The target is a PepSY domain-containing protein from Sphingomonas.

Target sequence: MNFDRAGWAAERGNYDGESRRGGMVAQLDDAGITVGAARETVRSLLGEPDSTGPAADIYFLGRSATGPSFETYRIDYDSAGKVRAARVQRS

Starting minibinder: RPITDAEFRREMRILRPDIEREIREMRERSPDEDDQAALLHAIGRFASALRRELRARGIEFDSRDYADDLISIFRRVAAAQ

The predicted pose of the binder on its target:
């Protein structure tokens, strides 16, 4: 139903184990993380990113379900501060 | 028993060469990948190994308690290379 903001936020900094975030990624589009969404909206929903740059916010997702690598969720913004792309990256 | 802040700071000093190695390997493995995402992956590998080592010594380590410190340390080491 509603995106579990508290569950997502509780995993911030969970670098050494399994994280709930990976299983929540499929809900993000319906929660409002779509192309054209404002950066402020993303930050309101997902909280402080684990890493950030001028045109990107990056959230650590934990260990991949399919291997030994880790995953991140990367959100890219255009020059107007709107989501241009959002995708899972595997190390 | 949980790691103390003083113990964490000591481990970061002792393990500085390991952090440097993780960053170097990160860059070799993914030369075109955005450094910010790759840095988080390197932190994950480092934190997992650290937790294992400390647990063998009877010390509990939860990276959540030190997340901002780990980011800051790795960024500083990466910038020095």
């Amino acid at each position: 139903m509603n995106f579990d903001r508290a569950g997502w936020a509780a995993e911030r900094g969970n670098y050494d184990g399994e994280s709930r975030r990976g299983g929540m990624v499929a809900q993000l589009d319906d929660a409002g993380i779509t192309v054209g969404a404002a950066r402020e909206t993303v930050r309101s929903l997902l909280g402080e990113p684990d890493s950030t740059g001028p045109a990107a916010d990056i959230y650590f997702l934990g260990r991949s379900a399919t291997g030994p690598s880790f995953e991140t969720y990367r959100i890219d913004y255009d020059s107007a501060g709107k989501v241009r792309a959002a995708r899972v990256q595997r190390s | 028993r949980p790691i103390t802040d003083a113990e964490f700071r000591r481990e970061m000093r002792i393990l500085r060469p390991d952090i440097e190695r993780e960053i170097r390997e990160m860059r070799e493995r993914s030369p075109d990948e955005d450094d910010q995402a790759a840095l988080l992956h390197a932190i994950g590998r480092f934190a997992s190994a650290l937790r294992r080592e400390l647990r063998a010594r009877g010390i509990e380590f939860d990276s959540r308690d030190y997340a901002d410190d780990l980011i800051s340390i790795f960024r500083r080491v990466a910038a020095a290379q």

All structures and effects here come from comparing computed models, not from measurement.

Do the binder mutations A47Q and A67E hurt predicted binding?

Prediction: Yes, they hurt it. In the starting design, our first parent, both alanines rest against the target's Tyr15, and Ala47 also meets its Asp16. The variant cannot be placed reliably on the target. Longer polar side chains may crowd the tyrosine, though either mutation could be responsible.

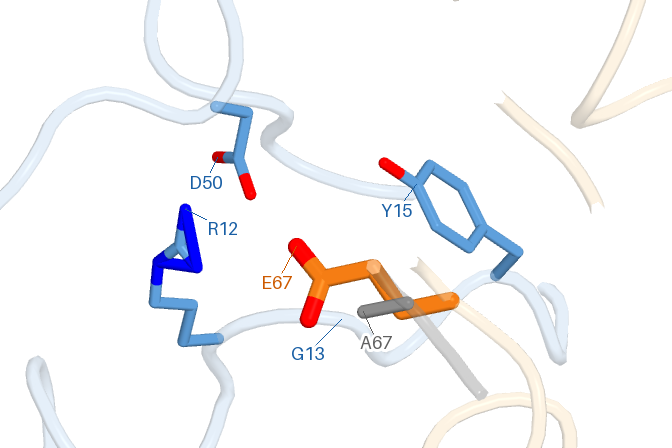
A67E near the target's Arg12, Gly13, Tyr15 and Asp50, with the old side chain gray, the new one orange and target residues blue. These views use one predicted model apiece and draw its polar contacts as dashes; the text goes by what most predictions agree on, which may be fewer bonds.

How does the L40E, A67V variant compare with the parent in predicted affinity?

Prediction: It falls short, and its position on the target is uncertain. The parent's Leu40, on helix 2, nestles among the target's Tyr15, Asp50, Ser51, Ile58, Phe60 and Thr72. A negative charge probably suits this largely hydrophobic patch poorly, especially beside an aspartate. Branched Val67 could also crowd the target's Tyr15.

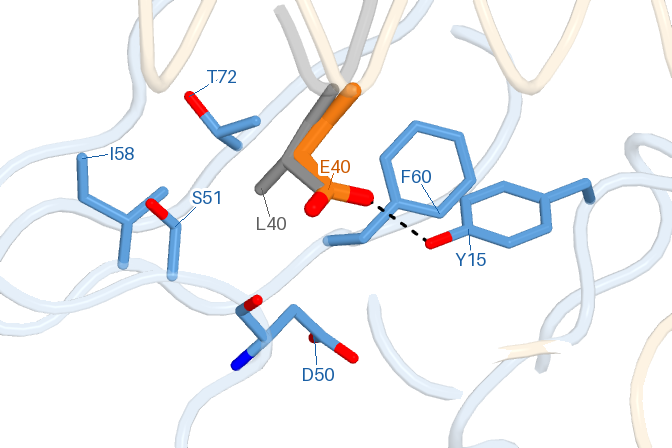
L40E among the target's Tyr15, Asp50, Ile58 and Phe60.

What is the expected affinity change for H41F?

Prediction: An increase. The binder's His41 lies against the target's Phe70, Thr72 and Ser91. Phenylalanine keeps those partners and also reaches the target's Glu71, Gln89 and Arg90, so a larger, nonpolar ring seems to cover these strands better. This variant becomes the parent.

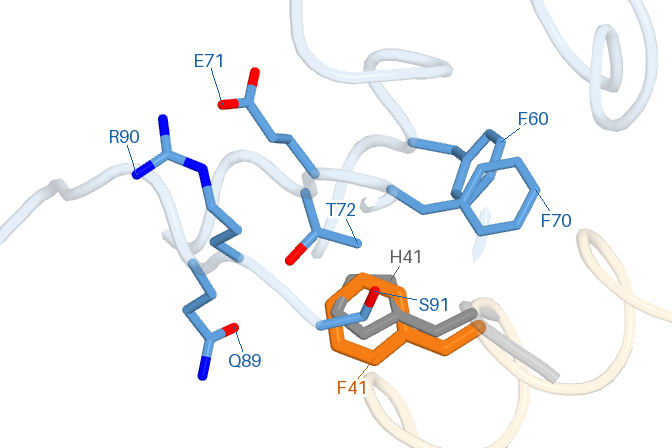
H41F beside the target's Phe70, Thr72 and Gln89 to Ser91.

What is the predicted effect of F41Y with S63I?

Prediction: Negative. The binder's Tyr41 gains a hydrogen bond to the target's Thr72 and contact with its Phe60, but leaves its Gln89 and Arg90. On helix 3, Ser63 hydrogen-bonds to the target's Asp16 and the backbone of its Gly13 and Tyr15, whereas isoleucine only leans on that loop. Either loss could matter, and the Phe41 parent stays.

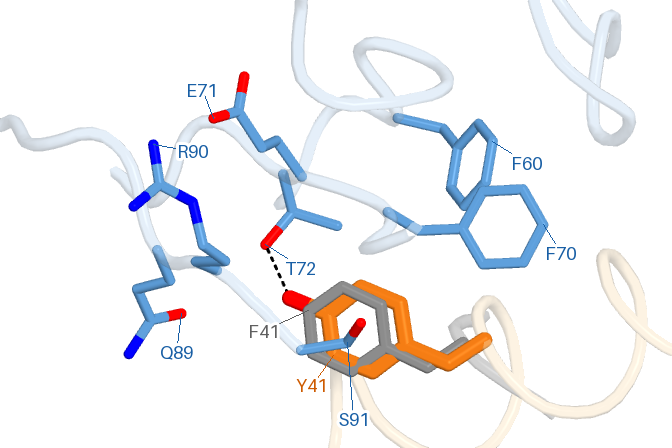
F41Y near the target's Phe60, Phe70 and Thr72.

Do E33L and R51K weaken predicted binding?

Prediction: No, they help. In a binder loop, Glu33 has no steady partner, while leucine reaches the target's Gln89. The binder's Lys51 keeps arginine's salt bridge to the target's Asp16, though not its hydrogen bond to the backbone there. The added packing may help, but the two effects cannot be separated. Both mutations carry forward.

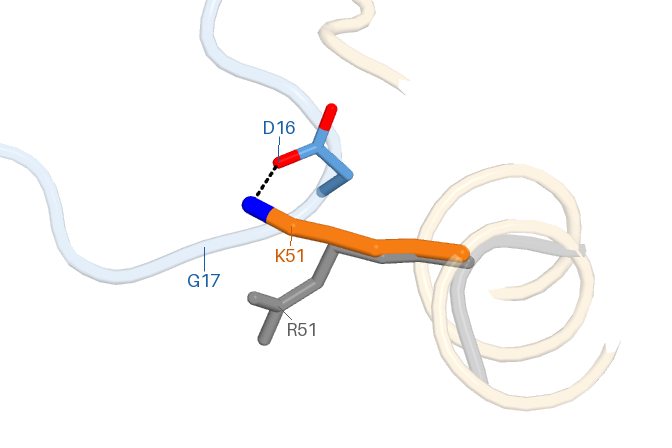
R51K beside the target's Asp16 and Gly17.

How does S48A measure up to the parent in modelled affinity?

Prediction: It comes in below. Ser48, on the binder's helix 2, hydrogen-bonds to the target's Arg63. Alanine has no hydroxyl and instead touches the target's Asp16, apparently a poor trade. Serine stays.

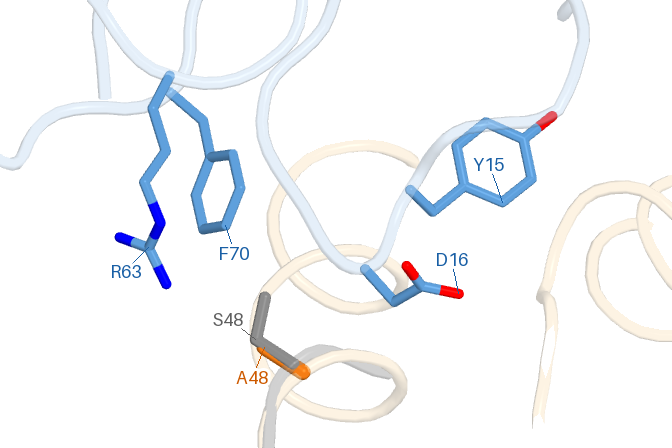
S48A with the target's Tyr15, Asp16, Arg63 and Phe70.

What affinity change is expected from M26E with S30M?

Prediction: A gain. On the binder's helix 1, Met26 packs against the target's last residue, Ser91, and glutamate makes a hydrogen bond to it instead. In the following loop, Met30 supplies packing against that same serine, where Ser30 had no steady contact. The pair seems to give the target's tip both a polar and a nonpolar partner, and this variant becomes the parent.

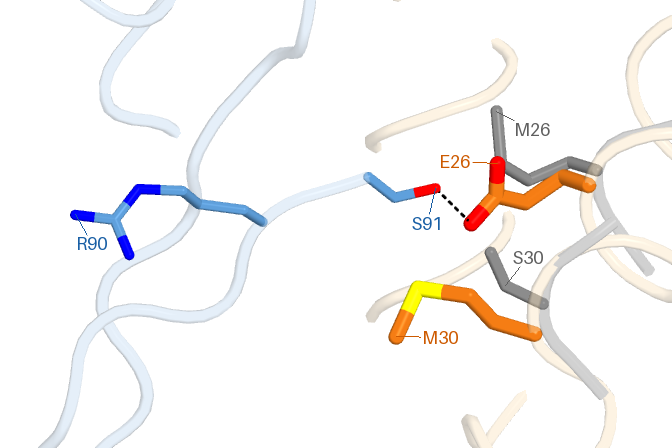
M26E and S30M near the target's Arg90 and Ser91.

How does L33I affect predicted binding?

Prediction: Negatively. The parent's Leu33 now only grazes the target's Gln89. Isoleucine packs against it, and the neighboring binder residue Asp34 gains a hydrogen bond to it too. These contacts don't explain the drop.

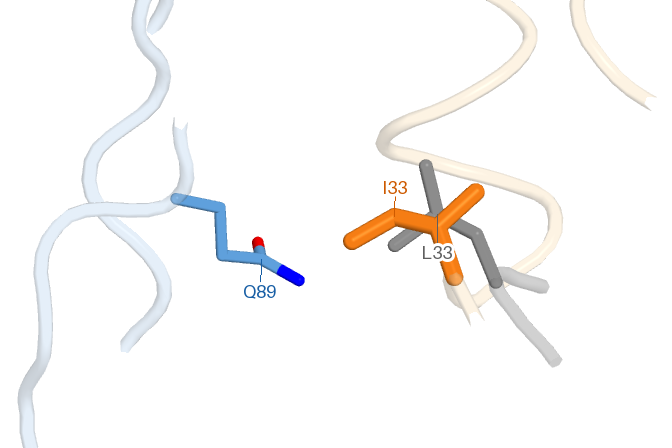
L33I beside the target's Gln89.

Do Q36L and R64S hurt modelled binding?

Prediction: Yes, they do. The binder's Leu36 replaces glutamine's hydrogen bond to the target's Thr52 backbone with packing against its Thr52, Gly53 and Ile58. The binder's Ser64 keeps a backbone link to the target's Gly13, but lacks arginine's salt bridge to its Glu11 and hydrogen bond to its Ala10 backbone. The new packing apparently cannot make up for the lost polar bonds.

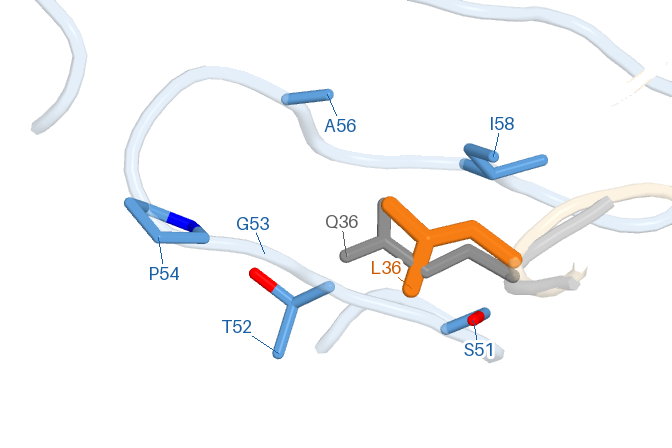
Q36L along the target's Ser51, Thr52, Gly53 and Ile58.

Where does the S48R, R64D variant stand against the parent in predicted affinity?

Prediction: Far behind, with no dependable binding position. The parent's Ser48 now only brushes the target, but arginine would bring bulk and positive charge near the target's Arg63. Meanwhile, the binder's Asp64 would face the target's Glu11, its former salt-bridge partner. Repulsion is plausible at either site.

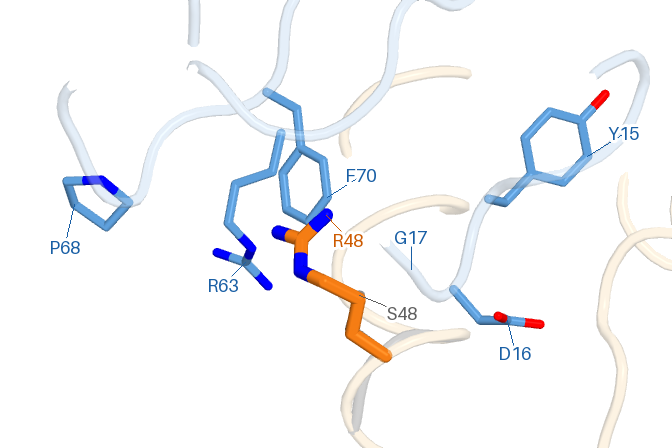
S48R laid onto the parent's pose, near the target's Tyr15, Asp16, Arg63 and Phe70.

What is the expected affinity change for D34T with L40M?

Prediction: A large decrease. The binder's Asp34 forms a salt bridge with the target's Arg74, while uncharged threonine offers a hydrogen bond and packing. The binder's Met40 touches the target's Phe60 but loses leucine's contact with its Ile58 and Thr72. The missing charge, a poorer fit, or both may be to blame.

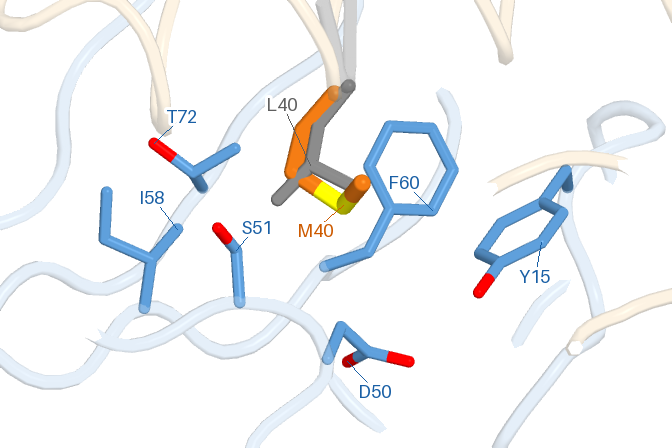
L40M among the target's Tyr15, Ile58, Phe60 and Thr72.

Briefly, what is the predicted effect of F41R with K51R?

Prediction: Strongly negative. The binder's Arg41 hydrogen-bonds to the backbone of the target's Phe70 and Gln89, but the ring's broad packing shrinks to Phe70 alone. The binder's Arg51 reaches the backbone of the target's Asp16 without keeping the salt bridge. Since earlier parents tolerate Arg51, losing the ring is the likelier main cause.

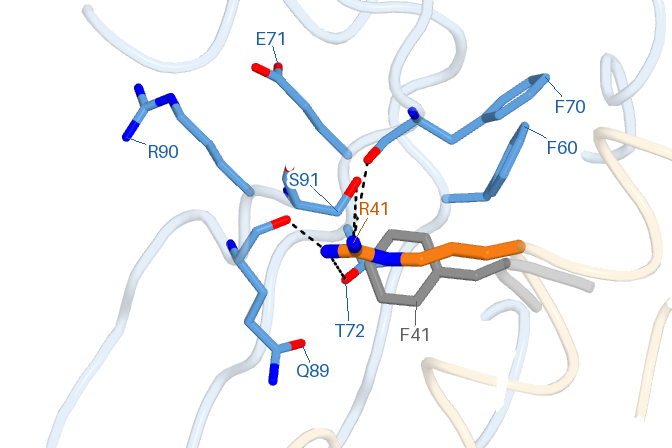
F41R beside the target's Phe70, Thr72 and Gln89.

Do R64V and I71K harm predicted binding?

Prediction: Yes, badly. The binder's Val64 keeps the backbone link to the target's Gly13 but gives up the bonds to its Ala10 and Glu11. The binder's Ile71 only skims the target's Tyr15 and Asp50. Lysine there hydrogen-bonds to that aspartate's backbone, but brings positive charge close to the target's Arg12. Lost attraction and added repulsion may compound each other.

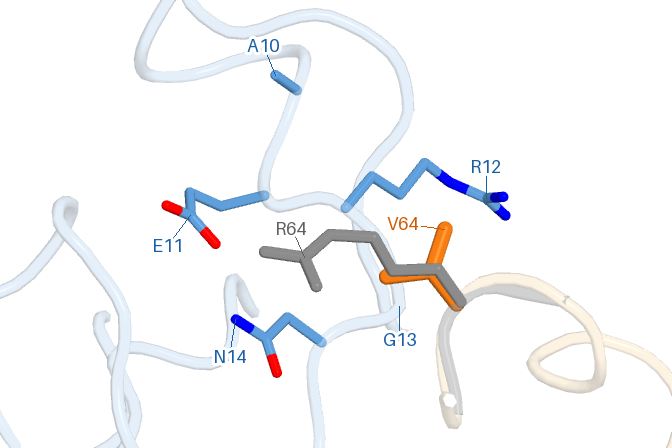
R64V alongside the target's Ala10 to Asn14.

How does the S63K, A67Q variant compare with the parent in computed affinity?

Prediction: It falls far short, and the model finds no convincing placement. The parent's Ser63 is hydrogen-bonded into the target's loop from Gly13 to Asp16, and its Ala67 sits against the target's Tyr15. Long side chains probably obstruct this close approach, even though lysine's charge might seem to suit the target's Asp16.

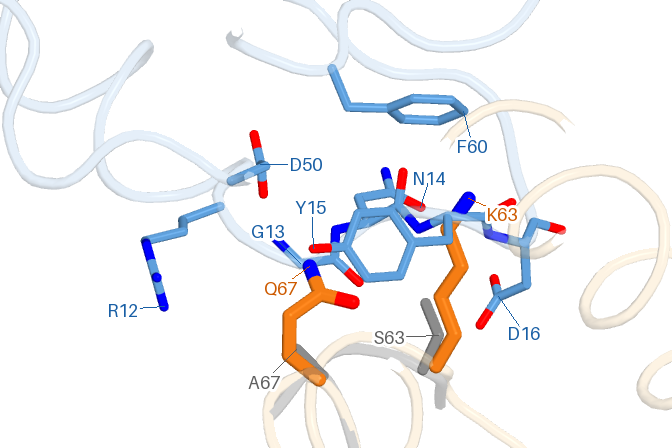
S63K and A67Q laid onto the parent's pose, near the target's Gly13, Tyr15 and Asp16.

What change in affinity is expected for R29E?

Prediction: A steep drop. Arg29, on the binder's helix 1, makes only glancing contact with the target's Ser91, and glutamate has no steady partner. So small a contact change doesn't explain the result. One possibility is that the reversed charge clashes with the binder's own nearby Glu26.

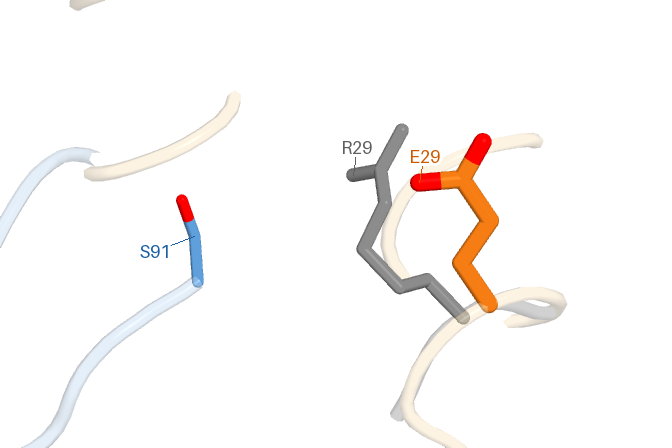
R29E near the target's Ser91.

What do L33H and D68E do to predicted binding?

Prediction: Weaken it. The binder's His33 loses leucine's faint contact with the target's Gln89. On helix 3, Asp68 forms a salt bridge with the target's Arg12, while Glu68 finds no lasting partner despite having the same charge. Side-chain length may matter here, although the mutations are only tried together.

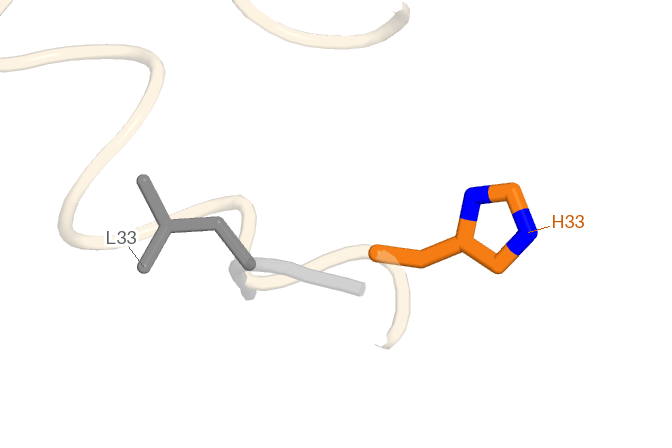
L33H, with the old binder laid onto the new pose and no target residue close enough to draw.

The best design overall carries M26E, S30M, E33L, H41F and R51K, and is predicted to bind far better than the start.

Final sequence: RPITDAEFRREMRILRPDIEREIREERERMPDLDDQAALLFAIGRFASALKRELRARGIEFDSRDYADDLISIFRRVAAAQ

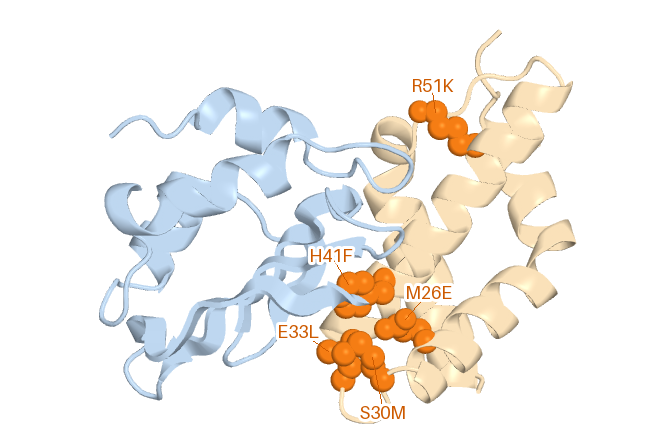
The final complex, with the target pale blue, the binder pale orange and the changed side chains as orange spheres.

So what does this target want? The predictions favor a hydrophobic center on the binder's helix 2: Leu40 in the patch around the target's Tyr15 and Ile58, and Phe41 spread from its Phe70 to its Ser91. Phenylalanine has the clearest support, since it improves predicted binding on its own. Near the target's Tyr15 and Asp16, the models favor small binder residues: Ala47, Ser48, Ala67 and the hydrogen-bonding Ser63.

Around that center, they favor matched charges, with the binder's Asp34, Lys51, Arg64 and Asp68 pairing with the target's Arg74, Asp16, Glu11 and Arg12, respectively. The binder's Glu26 and Met30 together suit the target's Ser91, and its Gln36 bonds to the target's Thr52 backbone. Most of these preferences rest on paired mutations, so individual credit is uncertain.

The predictions argue against charge at binder positions 40 and 41, bulk against the target's Tyr15 loop, broken salt bridges, and like charges placed face to face. They also favor keeping the binder's Arg29 and Leu33, which matter more than their light contacts suggest.